User: The target is an SH3b domain-containing protein from Actinomycetes, possibly just one domain of it: MILGGAFLTAPAASAASLPSACNLIVTQTKEASTSVNLRSGPGTSYTSLGILATGVDFTEYCTKDYAWSYGKVTSGANKGKTGWVKYSLLNPVES

The starting binder is a nanobody: QVQLQESGGGLVQAGSSLRLACAATGSFFSIYPMGWYRQAPGKQRGMVAIITRGGSAGYADSVKGRFTISRDNAKNTVYLQMNSLKPEDTATYYCHAQELLGGGVVPQARDYWGQGTQVTVSS

Backbone model:
Amino acid sequence: MILGGAFLTAPAASAASLPSACNLIVTQTKEASTSVNLRSGPGTSYTSLGILATGVDFTEYCTKDYAWSYGKVTSGANKGKTGWVKYSLLNPVES
Amino acid sequence: QVQLQESGGGLVQAGSSLRLACAATGSFFSIYPMGWYRQAPGKQRGMVAIITRGGSAGYADSVKGRFTISRDNAKNTVYLQMNSLKPEDTATYYCHAQELLGGGVVPQARDYWGQGTQVTVSS
Repeated sequence: MILGGAFLTAPAASAASLPSACNLIVTQTKEASTSVNLRSGPGTSYTSLGILATGVDFTEYCTKDYAWSYGKVTSGANKGKTGWVKYSLLNPVES
Repeated sequence: QVQLQESGGGLVQAGSSLRLACAATGSFFSIYPMGWYRQAPGKQRGMVAIITRGGSAGYADSVKGRFTISRDNAKNTVYLQMNSLKPEDTATYYCHAQELLGGGVVPQARDYWGQGTQVTVSS
């Protein structure tokens, strides 16, 4: 998976650039509904890469079974990191 | 245009049950997941339950084993059966639907929200 410092925009965000664990590809801006771990994989046993504060923005790129969201943190102390967040702890941001 | 209308909220005692319903109208056939979110005073909105078009369900940890989500695809209606209610379940409950738009490589989501129904659980 290639997710360096580049933002995933529509033409560059092909299925080949996303984790194989994802089984629904959709782009959506979300925000953390509580303090939540950004994890290296889709599960609570994966290493935490940082903690997202309540209200931190997260661009969701895909999900695994609506249980885990993969995406990029777009605000706060962990801005720019990619990883997995528990799906139930993210709220869609109304557009 | 898609509209969501919740019903079934109310004031109940702890240990009671309630059943919420959410009816969707409009062009709804492209919407895959529907679900329920809730927001208590002073807290961020949080997911309660989600159900896919195919009937697979997911739940927040705090409601597992007590709440059950179901859907009637013929009526575009989603239900939330809430058993063993606790004061901590007091919140405004919002129906949510996600429509996937476009035929591109990465579909975009459009979210629809109901106006909310109040659930109050007294001790």

Where do they meet?

Reply: Numbering sequentially along each chain, the binder's CDR3 lies along target residues I25 to Q28, while CDR1 and CDR2 meet target Y66. The nanobody's framework adds contacts with target S33, T54, K86 to S88, N91 and P92. Every structure and binding outcome here is a computed prediction, not a measurement. Each round is compared with the baseline, the best design so far.

User: Round 1 changes the binder's P to S at position 33 and D to Y at position 111. P33 rests against target Y66, while D111 hydrogen-bonds to target Q28 and touches P92. How does the pair change predicted affinity?

Reply: It probably lowers it. The variant has no reliable pose, and either mutation could be responsible. The starting design remains the baseline.

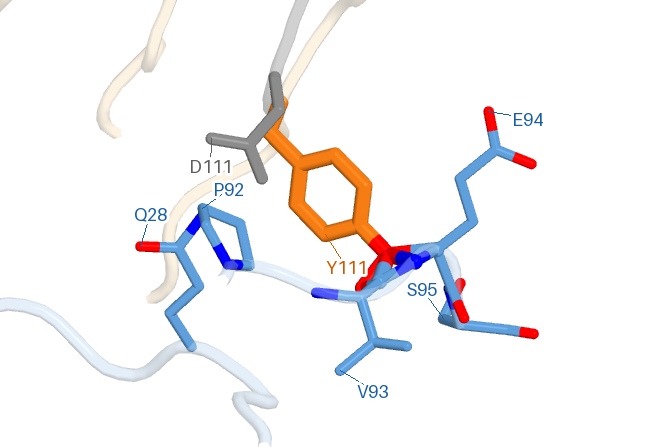
D to Y at position 111 near target Q28, P92 and S95, with the old side chain gray, the new one orange and target residues blue. These views use one predicted model apiece and draw its polar contacts as dashes; the description keeps to bonds found in a majority of the models.

User: Round 2 makes Q to W at position 98 and Q to S at position 108. Q98 hydrogen-bonds to target Q28, and Q108 grazes target V26 and T27. Good or bad for modelled binding?

Reply: Bad, so both are dropped. No convincing pose emerges. Bulky tryptophan may fit poorly at a polar contact, but its effect cannot be separated from the serine's.

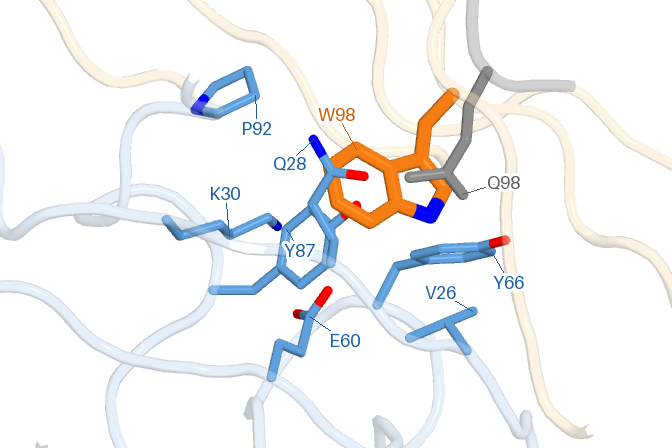
Q to W at position 98, with target V26, Q28, Y66 and Y87.

User: Round 3 stays in CDR3, with L to F at position 100 and P to A at position 107. L100 leans on target V26. P107 touches target I25 and shares a backbone hydrogen bond with T27. Would this variant lose grip?

Reply: Yes, its predicted grip loosens, and neither mutation is kept. Its placement is uncertain. The larger ring might crowd target V26, or the loop might miss proline's rigidity.

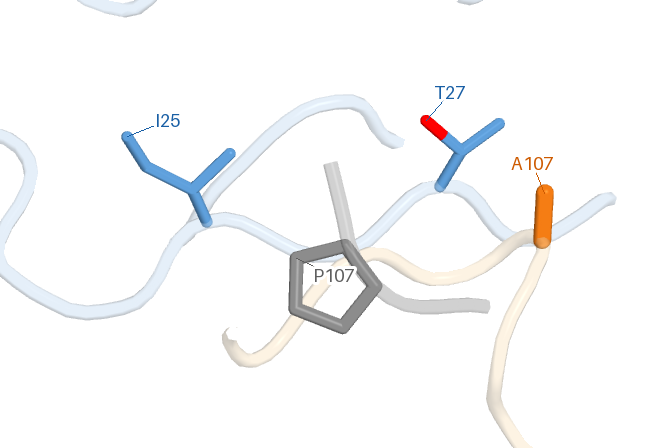
P to A at position 107, laid onto the baseline pose beside target I25 and T27.

User: Round 4 tries Q to E at position 98, the hydrogen-bond partner of target Q28. Any binding benefit?

Reply: None. It is a predicted liability in this design and is set aside. Glutamate has nearly glutamine's shape but carries a negative charge. Without a dependable pose, the contacts cannot explain the loss.

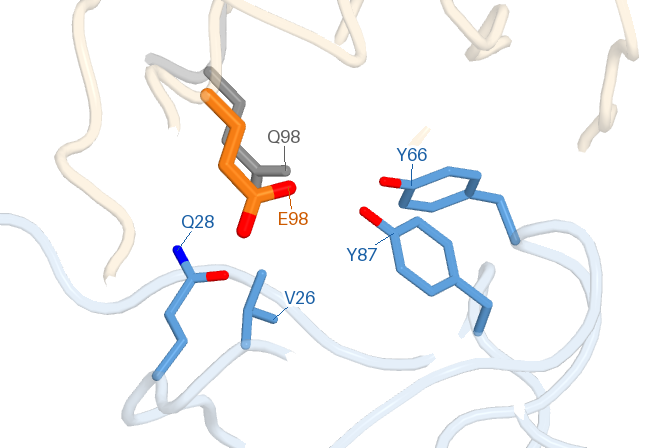
Q to E at position 98, with target V26, Q28, Y66 and Y87.

User: Round 5 is Q to R at position 108, where glutamine only brushes target V26 and T27. What happens to affinity?

Reply: It is predicted to stay about the same, so the baseline stands. The binder adopts a different pose, with R108 just reaching target I25. Neither side chain makes much contact, which may be why the swap matters little.

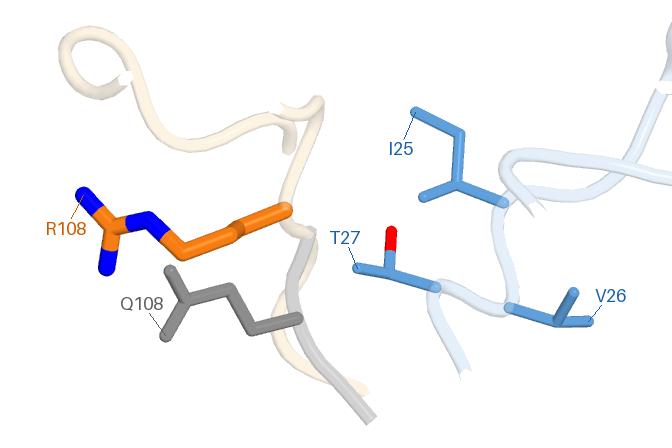
Q to R at position 108, with target I25, V26 and T27.

User: Round 6 makes D to H at position 111. The aspartate bonds to target Q28 and lies against P92. Good or bad?

Reply: Neither, by prediction, and it is not adopted. H111 keeps both contacts, and binder H96 now also rests on target P92. This suggests that position 111 can serve target Q28 without a negative charge.

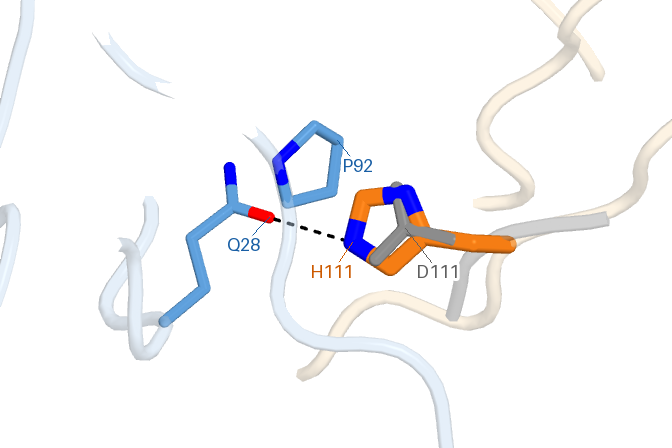
D to H at position 111, with target Q28 and P92.

User: Round 7 combines I to T at position 50 with D to W at position 111. I50, in CDR2, sits against target Y66 and Y87, and D111 meets target Q28 and P92. Would the grip weaken?

Reply: Yes, it is expected to loosen, so both are discarded. The pose is unresolved. Threonine offers the tyrosines less nonpolar surface, and tryptophan may be too large at 111, but neither is tested alone.

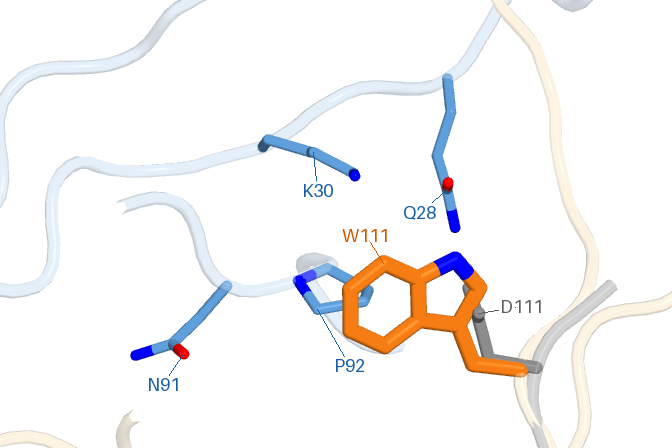
D to W at position 111, laid onto the baseline pose near target Q28, K30, N91 and P92.

User: Round 8 takes P to S at position 33 by itself, changing the residue against target Y66. Is there any benefit?

Reply: No, it is a predicted liability, and proline stays. There is no trustworthy pose, but small, polar serine plausibly gives the tyrosine ring too little to lie against. This mutation could account for round 1 without any harm from Y111.

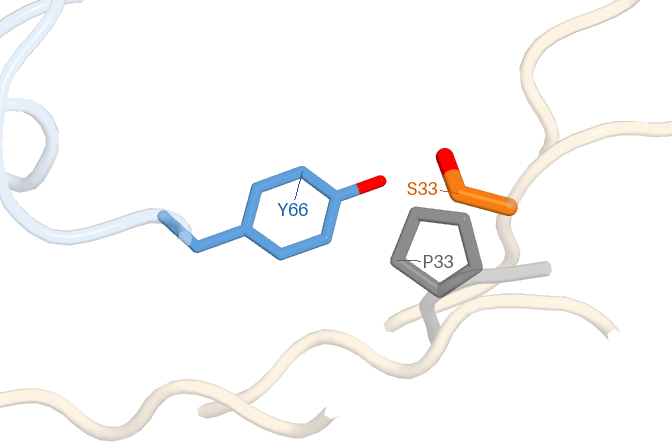
P to S at position 33, with target Y66.

User: Round 9 pairs P to K at position 33 with A to L at position 109. P33 contacts target Y66, and A109 contacts target Q28. How does affinity respond?

Reply: It is predicted to fall, leaving the baseline as it is. The variant finds no clear pose. Lysine's charge may be unwelcome at 33, or leucine may overfill the space at 109.

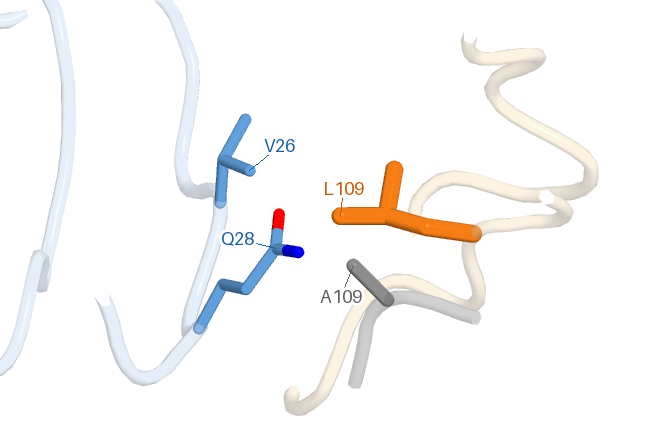
A to L at position 109, with target V26 and Q28.

User: Round 10 is P to E at position 107. The proline lies on target I25, with its backbone bonded to T27. Good or bad for binding?

Reply: Bad, as modelled, so it is dropped. The pose is uncertain. As with alanine in round 3, losing the ring may free the loop, and a charged side chain is a poor match for target I25.

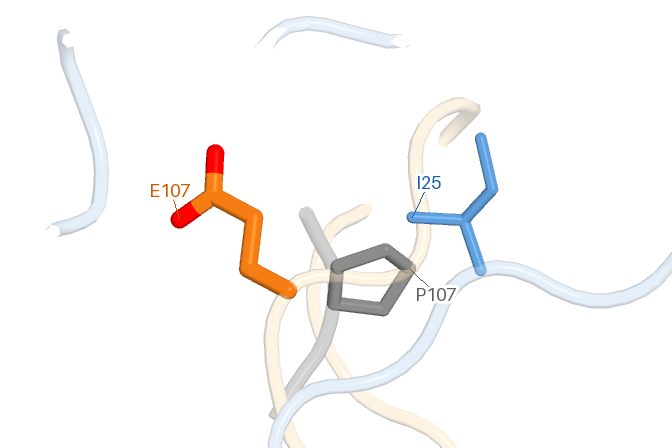
P to E at position 107, laid onto the baseline pose beside target I25.

User: Round 11 makes R to Y at position 53, a CDR2 residue with no consistent target contact. Would the variant lose grip?

Reply: No, its predicted grip stays about the same, and the baseline is unchanged. Y53 makes no lasting contact either, so the chemistry here probably has little to act on.

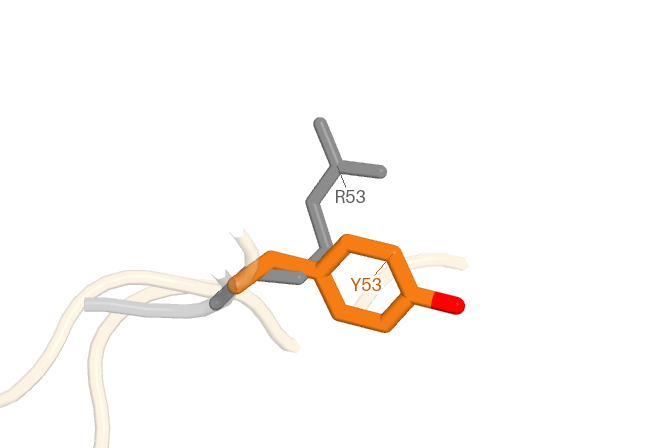
R to Y at position 53, with no target residue close enough to draw.

User: Round 12 tries P to L at position 33, again the neighbor of target Y66. Any binding benefit?

Reply: Yes, a large predicted benefit, and this becomes the baseline. L33 still lies against target Y66, and binder Q108 now settles onto target T27. Leucine's larger nonpolar side chain probably covers the ring better than proline, without serine's polarity or lysine's charge. Replacing proline may also let CDR1 adjust.

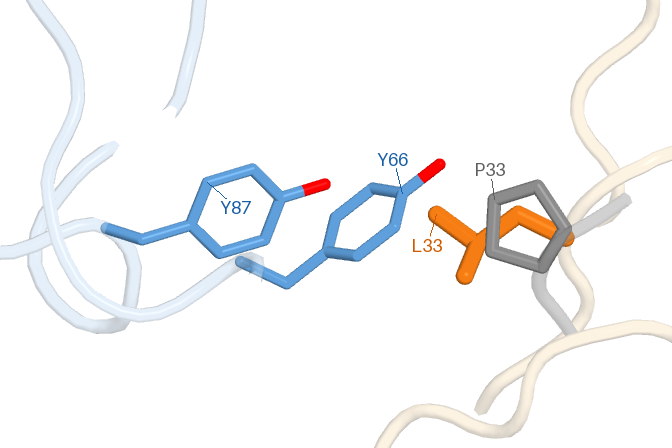
P to L at position 33, with target Y66 and Y87.

User: Round 13 makes A to P at position 109. In the new baseline, A109 touches target Q28 and has a backbone hydrogen bond with T27. How does this change affinity?

Reply: The prediction is lower affinity, so alanine stays. P109 touches target V26 and Q28, but its bond to T27 is gone. Binder P107 also loses its backbone bond to T27, and V106 and Q108 lose contact with that residue. Proline has no backbone NH to donate, which likely disrupts the loop's pairing with the target strand.

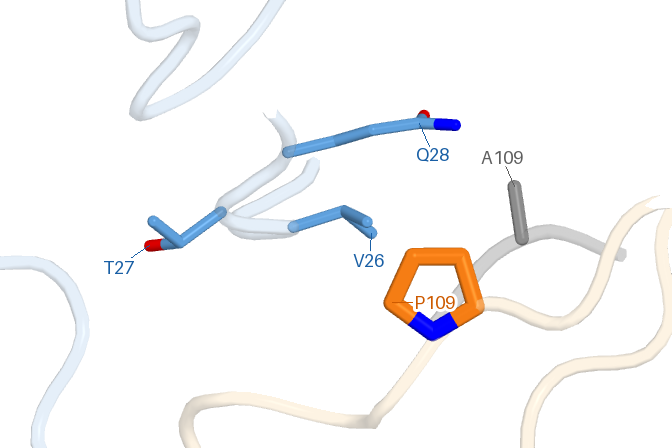
A to P at position 109, with target V26, T27 and Q28.

User: Round 14 combines Y to N at position 32 and H to Y at position 96. Y32 rests on target L24 and Y66, while H96 skims target P92. Good or bad?

Reply: Neither, in the prediction, and the pair is not kept. N32 hydrogen-bonds to target Y66, Y96 bonds to target Q28 and lies on P92, and binder Y37 reaches target N91. However, position 32 leaves target L24, binder Q108 leaves T27, and binder D111 leaves P92. The gains and losses may cancel.

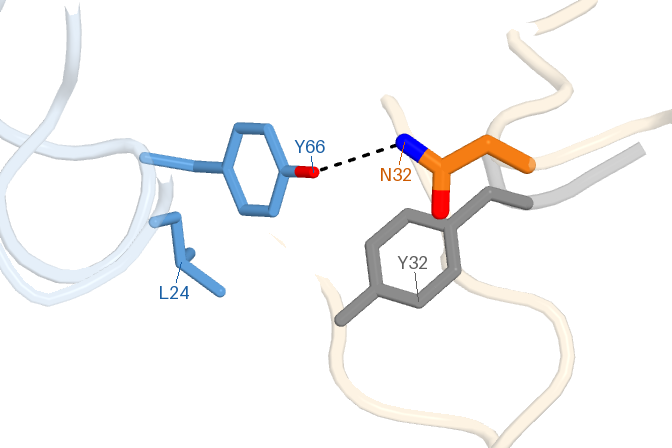
Y to N at position 32, with target L24 and Y66.

User: Round 15 is Q to N at position 108, where glutamine now rests on target T27. Would the grip loosen?

Reply: No, the modelled grip is about the same, and glutamine is retained. The shorter N108 only grazes target V26 and T27, and binder A109 loses its backbone bond to T27. That bond alone therefore seems dispensable, suggesting that round 13 reflects the wider disruption.

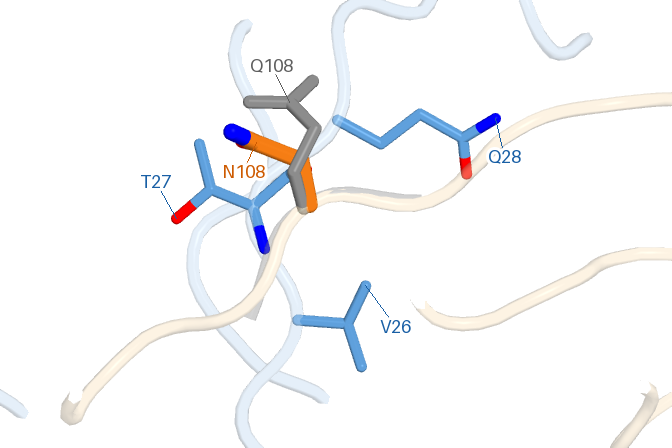
Q to N at position 108, with target V26, T27 and Q28.

User: Round 16 makes V to I at position 106 and D to N at position 111. V106 sits on target I25 and T27, while D111 bonds to target Q28 and touches P92. Any benefit?

Reply: Yes, a predicted benefit, and both enter the baseline. The earlier contacts persist. I106, one carbon larger, also reaches target A13 and S14, while neutral N111 adds a hydrogen bond to target S95 involving backbone atoms. Broader packing, the extra bond or both could explain the gain.

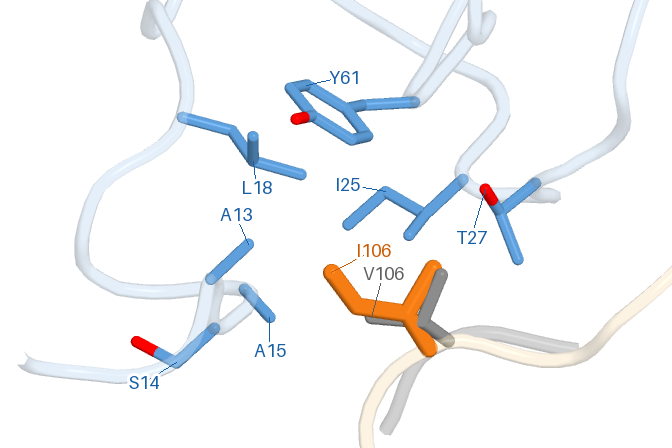
V to I at position 106, with target A13, S14, A15, I25 and T27.

User: Round 17 returns to Q to E at position 98, on this baseline. Q98 still hydrogen-bonds to target Q28. What does it do to affinity?

Reply: It is predicted to raise it, and E98 joins the baseline. Glutamate keeps the bond to target Q28, and binder I106 extends to target A15. The same mutation ranks worse in round 4, so context matters. Perhaps replacing D111 removes a nearby repelling charge, or L33 steadies the pose. The contacts do not settle this.

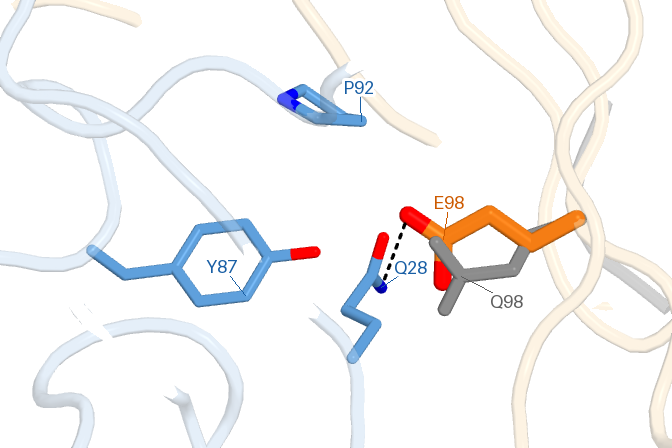
Q to E at position 98, with target Q28, Y87 and P92.

User: Round 18 is I to L at position 106. The isoleucine touches target A13, S14, A15, I25 and T27. Good or bad for binding?

Reply: Neither, as computed, so isoleucine stays. L106 contacts target A12, A13 and T27, giving up the others. Binder V105 picks up target S14, Y32 touches L24, and P107 makes a backbone-mediated bond to T27, while Q108 leaves T27. The loop seems to accommodate either isomer by trading contacts.

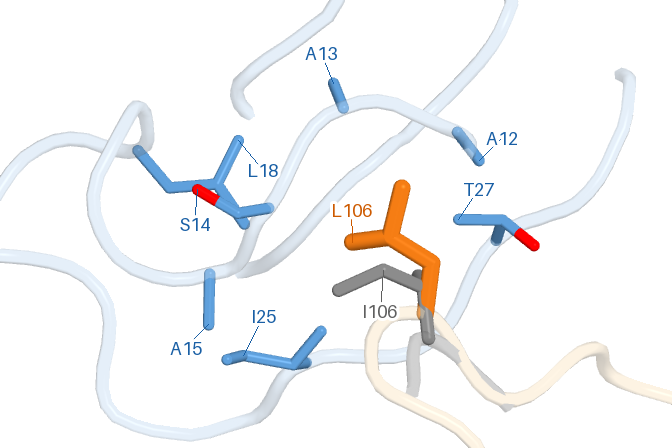
I to L at position 106, with target A12 to A15, I25 and T27.

User: Which design is best overall?

Reply: The round 17 design, carrying L33, E98, I106 and N111. It has a confidently modelled interface and is predicted to bind far better than the start: QVQLQESGGGLVQAGSSLRLACAATGSFFSIYLMGWYRQAPGKQRGMVAIITRGGSAGYADSVKGRFTISRDNAKNTVYLQMNSLKPEDTATYYCHAEELLGGGVIPQARNYWGQGTQVTVSS

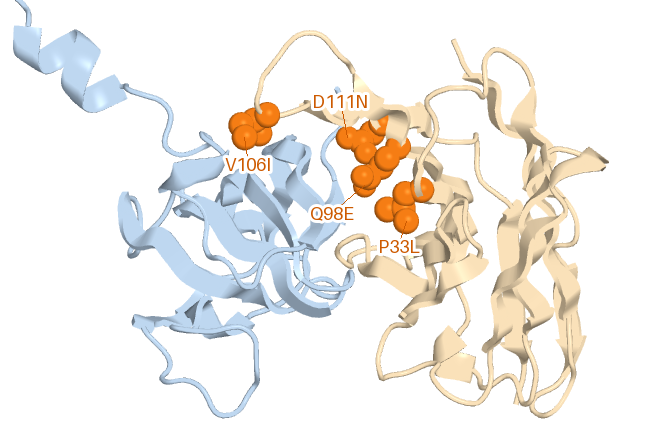
The final complex, with the target pale blue, the binder pale orange and side chains that differ from the start as orange spheres.

User: What does this target want from a binder?

Reply: The predictions favor a substantial nonpolar side chain against target Y66, with leucine at binder position 33 giving the largest gain. Along target I25 to T27, they favor P107, an alanine at 109 that allows backbone pairing, and isoleucine or leucine at 106. Around target Q28 they favor hydrogen-bonding partners, with E98 helping in the design that already has L33, I106 and N111.

Binder I50 on the target's tyrosines and L100 on V26 also contribute contacts, though neither is changed alone. The untested framework supplies M47 on target Y87, Y37 and W113 on P92, and D61 in a salt bridge with K86.

The predictions argue against serine at 33, glutamate at 107, proline at 109, and glutamate at 98 in the starting design. Large aromatics at 98 or 111 are suspect, but only from paired mutations. The single substitutions at 53 and 108 make little predicted difference.